Scientist: We start with an antibody Fv against a GNAT family N-acetyltransferase from Arsenicicoccus.

The target is: MTDVQVTNNPEQHRYEARIDGELAGFAEYQLTDDLAEFTHTEVDPAFEGKGVGSALARYGLDDVREQGTRKVKPTCPFIKGWIERHREYEPLVYGG

The starting design is: VH: QVQLVQSGAEVKKPGASVKVSCKASGYTFTDNDINWVRQATGQGLEWMGGMNPKNGKTGYAQKFQGRVTMTTNTAISTAYMELSSLRSEDTAVYYCVRVADFLTDDGIVVALDPWGQGTLVTVSS VL: QSVLTQPPSASGTPGQRVTISCSGSSSNIGRRGVSWYQQLPGTAPKLLIYSNYKRLSGVPDRFSGSKSGTSASLAIGGLQSEDEADYYCAAKLSIDSFVYVFGGGTRLTVL

The two are predicted to dock like this:
Amino acid sequence: MTDVQVTNNPEQHRYEARIDGELAGFAEYQLTDDLAEFTHTEVDPAFEGKGVGSALARYGLDDVREQGTRKVKPTCPFIKGWIERHREYEPLVYGG
Amino acid sequence: QVQLVQSGAEVKKPGASVKVSCKASGYTFTDNDINWVRQATGQGLEWMGGMNPKNGKTGYAQKFQGRVTMTTNTAISTAYMELSSLRSEDTAVYYCVRVADFLTDDGIVVALDPWGQGTLVTVSS
Amino acid sequence: QSVLTQPPSASGTPGQRVTISCSGSSSNIGRRGVSWYQQLPGTAPKLLIYSNYKRLSGVPDRFSGSKSGTSASLAIGGLQSEDEADYYCAAKLSIDSFVYVFGGGTRLTVL
Repeated sequence: MTDVQVTNNPEQHRYEARIDGELAGFAEYQLTDDLAEFTHTEVDPAFEGKGVGSALARYGLDDVREQGTRKVKPTCPFIKGWIERHREYEPLVYGG
Repeated sequence: QVQLVQSGAEVKKPGASVKVSCKASGYTFTDNDINWVRQATGQGLEWMGGMNPKNGKTGYAQKFQGRVTMTTNTAISTAYMELSSLRSEDTAVYYCVRVADFLTDDGIVVALDPWGQGTLVTVSS
Repeated sequence: QSVLTQPPSASGTPGQRVTISCSGSSSNIGRRGVSWYQQLPGTAPKLLIYSNYKRLSGVPDRFSGSKSGTSASLAIGGLQSEDEADYYCAAKLSIDSFVYVFGGGTRLTVL
């Protein structure tokens, strides 16, 4: 089982995924008072197939839901497609 | 049909500056980084720098640090590369290129696509 | 100075398979996805292969890429005269960096 560690880096406006201490991917966001816009999700090809993108999506969406102050605007096509496959997150989406 | 269309050829004297433009179409300009790569006649490709048009962040190759400035005008979807204190060895074709996103099952990976047509800058006395 | 090393030239006859190598280090090829670019005479480069082996839409399947350790390869099967071009490998140093490094290029001649 690959151990993907995700953290929030608010100074860089992104969630960061690490495997064995190495940056394996990130999900960028932009915040307003009422929206968290997920704009870009990039994965290092060296870590392809290890669930990095899914870990970023799950952690980031869970974090927004836990804070309770914002809806999600998924302009990143990976996050948008991920939410479509995990419909339990649809109530979090802006305009939903 | 993403396109990058660059400004025309330039002839400059040593010590001058040049500013090459790169107009993008066919995508949302702020969604992707723009890179600049040059190629002297008969030589290989040399990465000069990149810029994120959404937030204005840049990264320059050490060789060009202090001489290159990369900017954008997002209202007209145009990137610019300015190279100052020109020397004869700066004679090259200058390309802008988009850092394109490729969706995979586990995220997005990037590569350079498409390239502009190139702008010849000739530096001669 | 990051270095990706390619042979300066390669050649083959129509119908042959030709392989172009790209040697790097653990800090670039060993950790990063490799992309390959074709530059026909007098034209801008164009993307062929990204993420080590994935072909851009419209690229013929006779072009293939691979990576092993700190070395990558572009293979061109069924060589055709229009494949005569310069070929460059490239890698991004990290996803957290703007920096790309290019190989020195390989001039492929179709005899």

How does it sit?

Colleague: The structures and outcomes I describe are predicted rather than measured, so real binding may differ. H: and L: mark the binder's heavy and light chains, unprefixed residues are the target's, and numbering is sequential along each chain.

In the CDR-H3 loop, H:Ile108 pairs its backbone with Thr41 and Val43 and rests against Pro77 and Phe78. H:Asp106 hydrogen-bonds to the backbone from Lys50 to Gly53, while H:Leu103 meets Phe78 and H:Val109 meets Pro45. L:Ile95 lies across a patch including Leu23 and Phe26, and light-chain salt bridges reach Arg14, Glu22, Glu42, Asp44 and Glu48.

Scientist: The first round is H:Val99Ile + H:Thr104Val. The valine has no stable target contact, and the threonine grazes Phe78. Does the pair weaken or strengthen binding?

Colleague: Neither; predicted binding is steady, so the start remains the working design. H:Ile99 makes no lasting contact and H:Val104 only brushes Glu48 and Phe78, probably burying little extra surface.

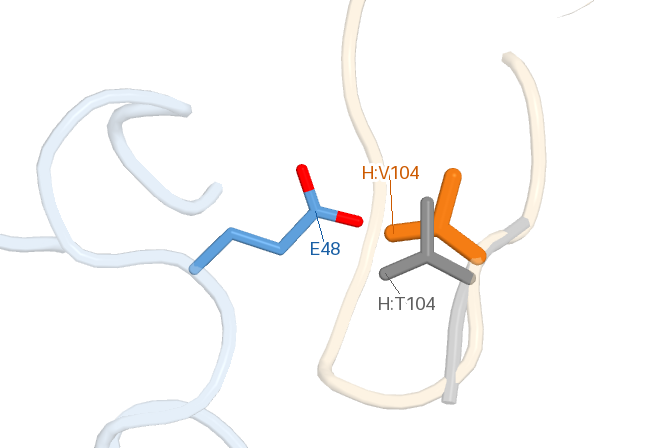
H:Thr104Val beside Glu48, with the old side chain gray, the new one orange and the target blue. In every panel, a dashed line is a polar contact in that particular model; a bond that most other predictions lack is treated as absent in the text.

Scientist: Next is H:Gly107Ser + L:Arg31Asp. The glycine skims Thr41, Val43 and Phe78; the arginine forms a salt bridge with Glu22. Would I regret ordering it?

Colleague: Probably; predicted binding gets far worse. No reliable pose emerges. Crowding at the glycine and repulsion from Glu22 are both plausible, but this round cannot separate them.

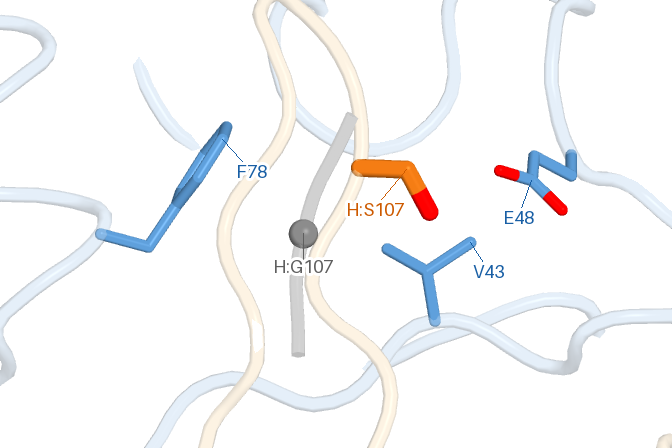
H:Gly107Ser with target Val43, Glu48 and Phe78.

Scientist: L:Ser51 hydrogen-bonds to Glu48. Does L:Ser51Asp cost us anything?

Colleague: No cost; binding is expected to hold, though the swap isn't kept. The aspartate puts a negative charge near Glu48, which looks unfavorable, so the contacts don't explain the tolerance.

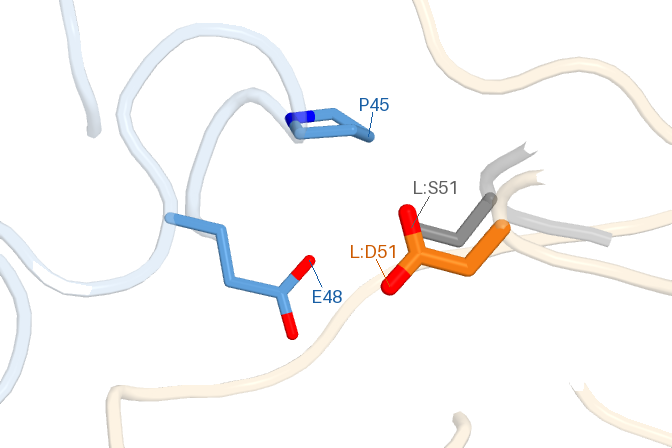
L:Ser51Asp with target Pro45 and Glu48.

Scientist: H:Gly107Ala alone changes the glycine beside Thr41, Val43 and Phe78. Does that variant hold on as well as before?

Colleague: No, it is predicted to hold on far less well, with no dependable pose. Even a methyl group is too much, suggesting that space is tight or that the loop needs backbone angles only glycine adopts easily.

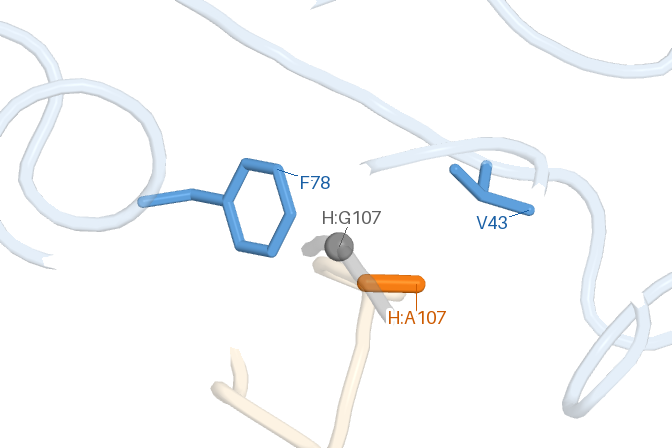
H:Gly107Ala with target Val43 and Phe78.

Scientist: H:Asp106His replaces the aspartate bonded to the Lys50 to Gly53 backbone. True or false: it would outperform the working design.

Colleague: False, it is expected to underperform. Its placement is uncertain, but histidine probably cannot stand in for a carboxylate accepting hydrogen bonds from backbone amides.

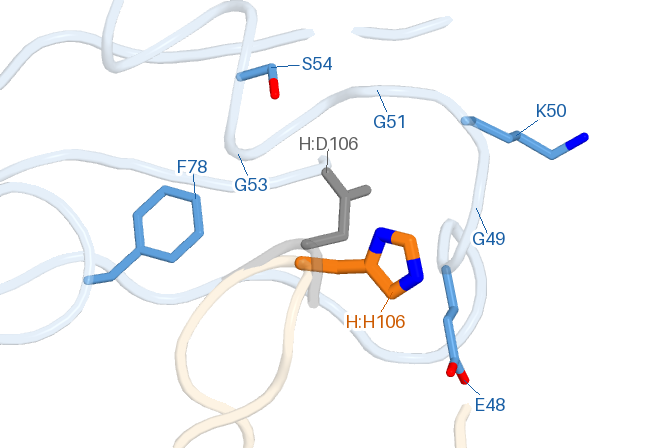
H:Asp106His with target residues including Lys50, Gly51 and Gly53.

Scientist: H:Lys54 lightly touches Gln30 and Thr39, as H:Thr104 does Phe78. Does H:Lys54Asn + H:Thr104Gly weaken or strengthen binding?

Colleague: It greatly weakens predicted binding and leaves the pose unresolved. Such faint contacts don't explain that. Glycine might loosen CDR-H3, but neither swap is tested alone.

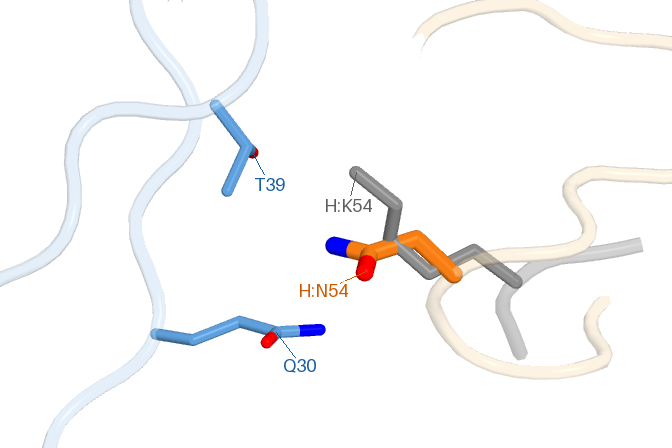
H:Lys54Asn with target Gln30 and Thr39.

Scientist: H:Asp106Glu lengthens the acid that holds the Lys50 to Gly53 backbone. Is that an order I'd regret?

Colleague: No, it improves predicted binding and becomes the working design. H:Glu106 keeps the backbone pairing with Gly53, bonds to the Gly49 backbone and lies against Glu48 despite their like charges. The longer reach may suit this loop better.

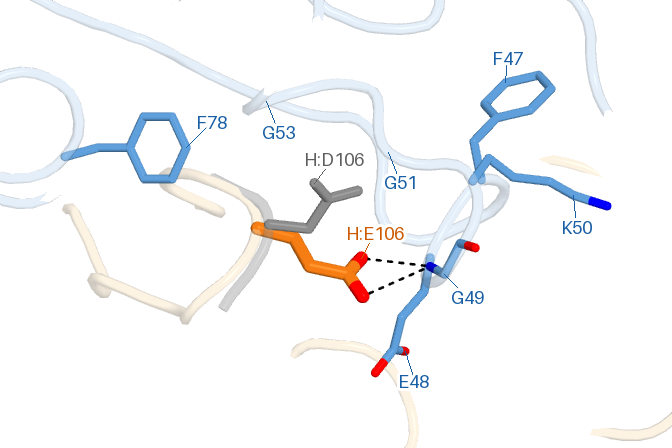
H:Asp106Glu with target residues including Glu48, Gly49 and Gly53.

Scientist: H:Asp101 just reaches His40, and H:Thr104 just reaches Phe78. Does H:Asp101His + H:Thr104Val cost us anything?

Colleague: No, it brings a large predicted gain, and both swaps carry forward. H:His101 settles against His40, while H:Val104 brushes Val43 and Phe78. H:Glu106 also shifts from Glu48 and Gly49 to lie against Gly51 and bond to the Gly53 and Ser54 backbone. Closer packing at His40 may help, but the credit belongs to the pair.

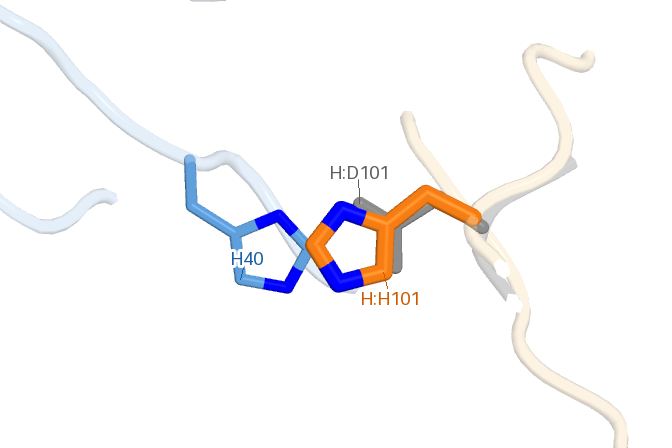
H:Asp101His with target His40.

Scientist: H:Phe102 has no lasting target contact. Does the H:Phe102Leu variant still hold on as well?

Colleague: Yes, and even better in the prediction, so it joins the working design. Leucine has no stable contact either, leaving the gain unexplained; an effect on loop shape is possible.

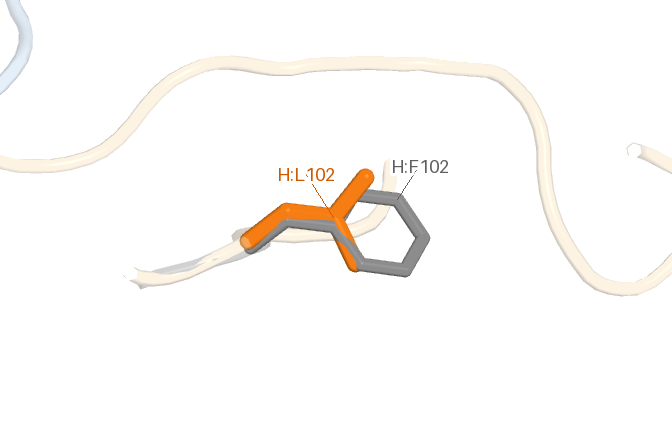
H:Phe102Leu, with no target residue close enough to draw.

Scientist: H:Gly107 skims Thr41, Val43 and Phe78, and H:Val110 rests on Glu42. True or false: H:Gly107Ala + H:Val110Ile would outperform the working design.

Colleague: False, it is predicted to fall far short, without a trustworthy pose. The alanine was damaging alone and probably suffices here, so we learn little about the isoleucine.

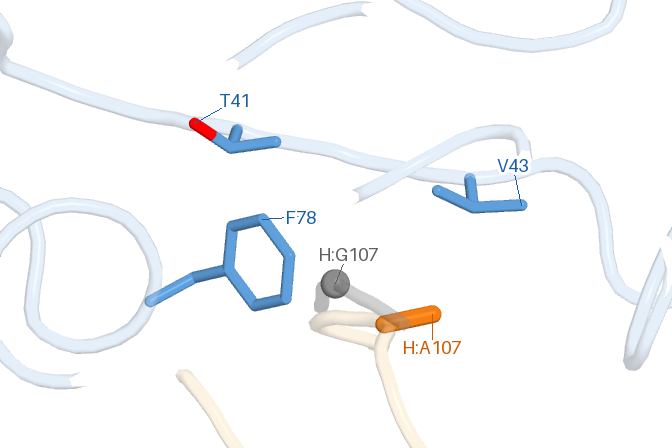
H:Gly107Ala with target Thr41, Val43 and Phe78.

Scientist: H:Ile108 now sits against His40 and Pro77, its backbone paired with Thr41 and Val43. L:Tyr53 leans on Glu48 and hydrogen-bonds to it. Does H:Ile108Leu + L:Tyr53Ala weaken or strengthen binding?

Colleague: It weakens predicted binding. Leucine keeps the backbone bonds and His40 but packs against Thr41 instead of Pro77, while alanine loses Glu48. Either the altered branching or the missing tyrosine could be responsible.

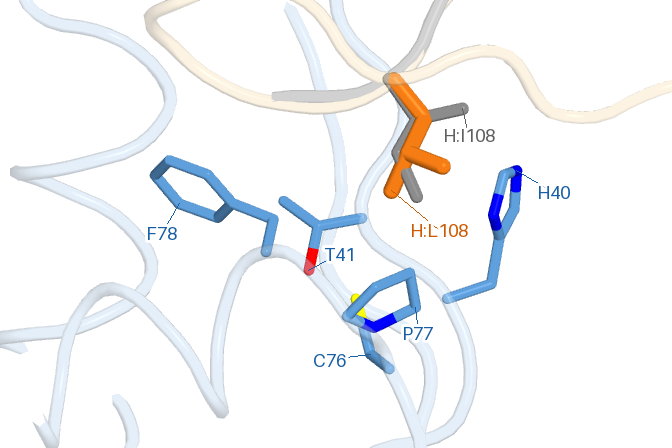
H:Ile108Leu with target residues including His40, Thr41 and Pro77.

Scientist: H:Gly107Phe + L:Arg31Phe replaces the glycine by Thr41, Val43 and Phe78 and the arginine paired with Glu22. Does it cost us anything?

Colleague: Yes, the predicted loss is large, and no clear pose forms. A ring probably fails where even alanine does, though the light-chain swap may contribute.

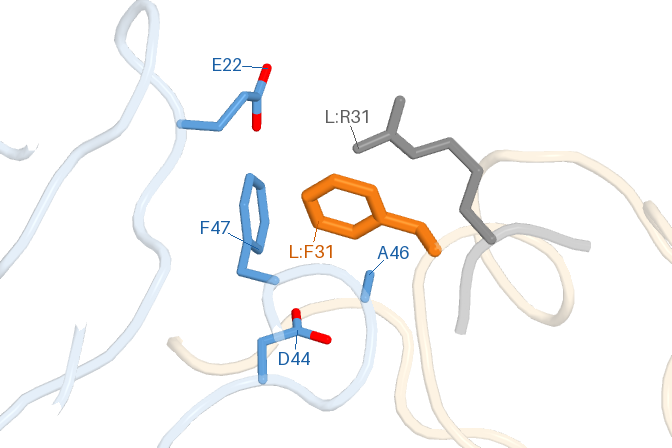
L:Arg31Phe with target Glu22, Asp44, Ala46 and Phe47.

Scientist: H:His101 rests on His40, while H:Glu106 meets Gly51 and bonds to Gly53 and Ser54. Does H:His101Gln + H:Glu106Asp hold on as well as before?

Colleague: No, its modelled hold is far weaker. Glutamine still contacts His40 and adds a hydrogen bond, but aspartate keeps only the backbone pairing with Gly53. H:Ile108 loses His40 and its bond to Thr41, and light-chain contacts rearrange around Asp44 and Glu48. Together, the swaps seem to unseat CDR-H3.

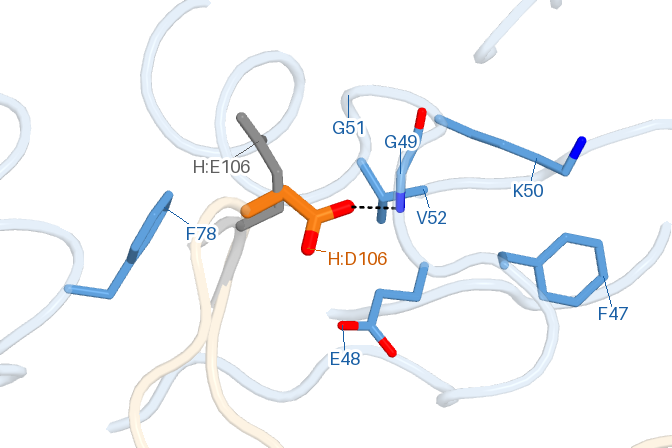
H:Glu106Asp with target residues including Glu48, Gly49 and Gly51.

Scientist: H:Val104 brushes Val43 and Phe78, and H:Glu106 holds Gly51, Gly53 and Ser54. True or false: H:Val104Met + H:Glu106Phe would outperform the working design.

Colleague: True, it is predicted to, and both swaps are kept. H:Met104 only grazes Phe78. H:Phe106 gives up the hydrogen bonds and lies against Val43, Pro45 and Glu48. Burying a broad nonpolar ring may repay that loss, although methionine's share is unknown.

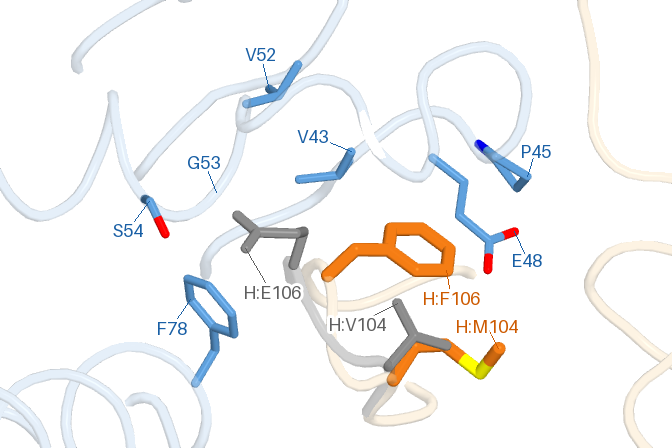
H:Val104Met + H:Glu106Phe with target residues including Val43, Pro45, Glu48 and Phe78.

Scientist: H:Phe106Leu takes that ring off Val43, Pro45 and Glu48. Would I regret ordering it?

Colleague: Probably; computed binding gets far worse. Leucine retains Val43 and Glu48 but misses Pro45, suggesting that being nonpolar isn't enough without the ring's reach and shape.

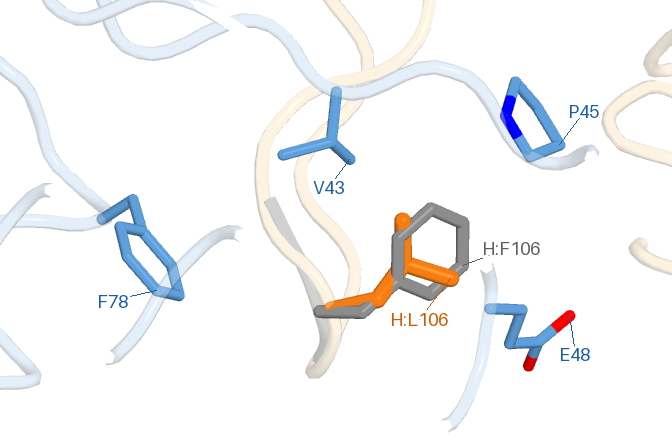
H:Phe106Leu with target Val43, Pro45, Glu48 and Phe78.

Scientist: L:Arg31 pairs with Glu22, and L:Ile95 nestles against Leu23, Phe26, Glu42, Val43 and Asp44. Does L:Arg31Tyr + L:Ile95Tyr weaken or strengthen binding?

Colleague: It sharply weakens predicted binding. L:Tyr31 merely brushes Ala46, and L:Tyr95 keeps only Glu42 and Asp44. Lost nonpolar packing is a plausible cause, but the salt bridge disappears too.

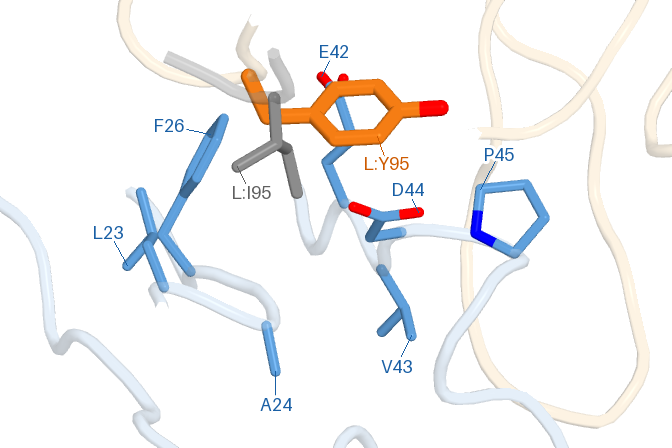
L:Ile95Tyr with target residues including Leu23, Phe26, Glu42 and Asp44.

Scientist: L:Arg32 forms salt bridges with Glu22 and Asp44. Is L:Arg32Asn something I'd regret?

Colleague: Not really; predicted binding is about unchanged, and the working design stays. Asparagine only grazes Asp44. Perhaps the bridges add little because water competes for the charges.

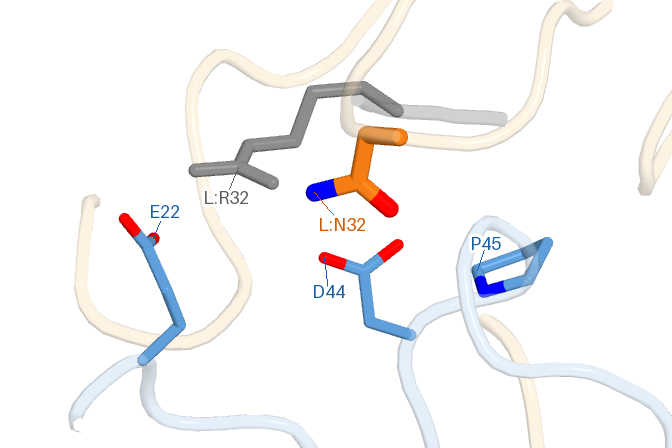
L:Arg32Asn with target Glu22, Asp44 and Pro45.

Scientist: Does L:Arg31Ala, replacing the neighboring arginine paired with Glu22, cost us anything?

Colleague: No cost; modelled binding holds, though the swap isn't adopted. Alanine just touches Ala46, so this bridge seems dispensable. That points toward the partner swaps in the earlier losses involving L:Arg31, without proving aspartate or aromatic rings harmless here.

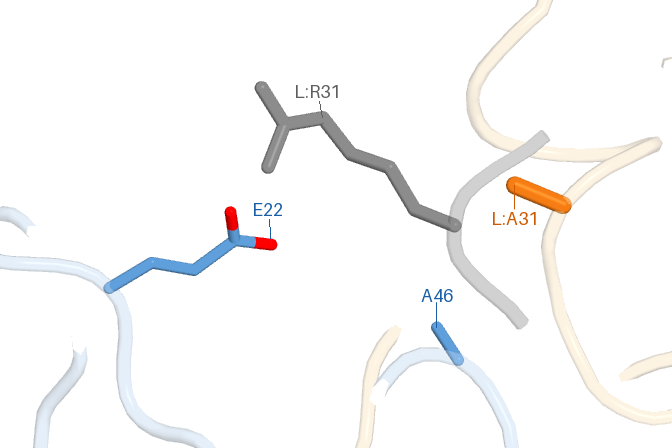
L:Arg31Ala with target Glu22 and Ala46.

Scientist: Which design comes out best overall?

Colleague: The one carrying H:Asp101His + H:Phe102Leu + H:Thr104Met + H:Asp106Phe. It is predicted to bind far better than the start, with a confidently modelled interface.

Its sequence is: VH: QVQLVQSGAEVKKPGASVKVSCKASGYTFTDNDINWVRQATGQGLEWMGGMNPKNGKTGYAQKFQGRVTMTTNTAISTAYMELSSLRSEDTAVYYCVRVAHLLMDFGIVVALDPWGQGTLVTVSS VL: QSVLTQPPSASGTPGQRVTISCSGSSSNIGRRGVSWYQQLPGTAPKLLIYSNYKRLSGVPDRFSGSKSGTSASLAIGGLQSEDEADYYCAAKLSIDSFVYVFGGGTRLTVL

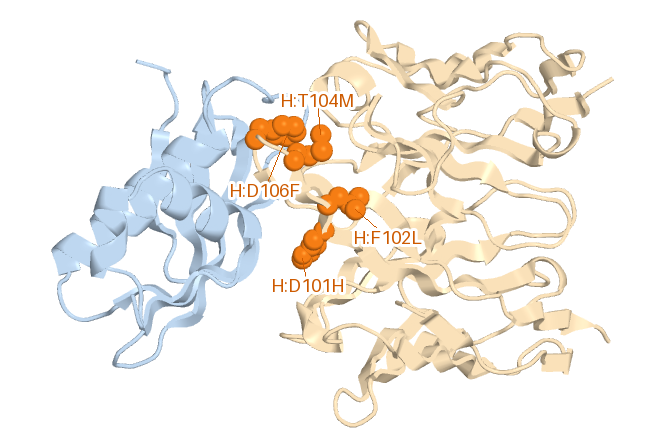
The final complex, with the target pale blue, the binder pale orange and side chains that differ from the start as orange spheres.

Scientist: What does this target want from a binder?

Colleague: The predictions favor a closely fitted CDR-H3, with H:Gly107 left bare and H:Ile108 pairing with the Thr41 and Val43 backbone while touching His40, Pro77 and Phe78. Nonpolar H:Leu103 and H:Val109 add packing. At H:106 they favor phenylalanine spanning Val43, Pro45 and Glu48, with glutamate a polar alternative that does better than aspartate. H:His101 against His40 and H:Met104 each arrive in a successful pair, while H:Leu102 helps without a steady contact.

On the light chain, the favored design keeps aliphatic L:Ile95 on Leu23 and Phe26, and L:Tyr53 on Glu48. The salt bridges from L:Lys92 to Glu42 and L:Asp96 to Arg14 persist but are untested, whereas L:Arg31, L:Arg32 and L:Ser51 each tolerate a swap.

The predictions argue against adding a side chain at H:107 or putting histidine or leucine at H:106. Paired swaps also cast doubt on glycine at H:104, leucine at H:108 and tyrosine at L:95. Overall, loop shape and close packing appear to matter more than the salt bridges tested.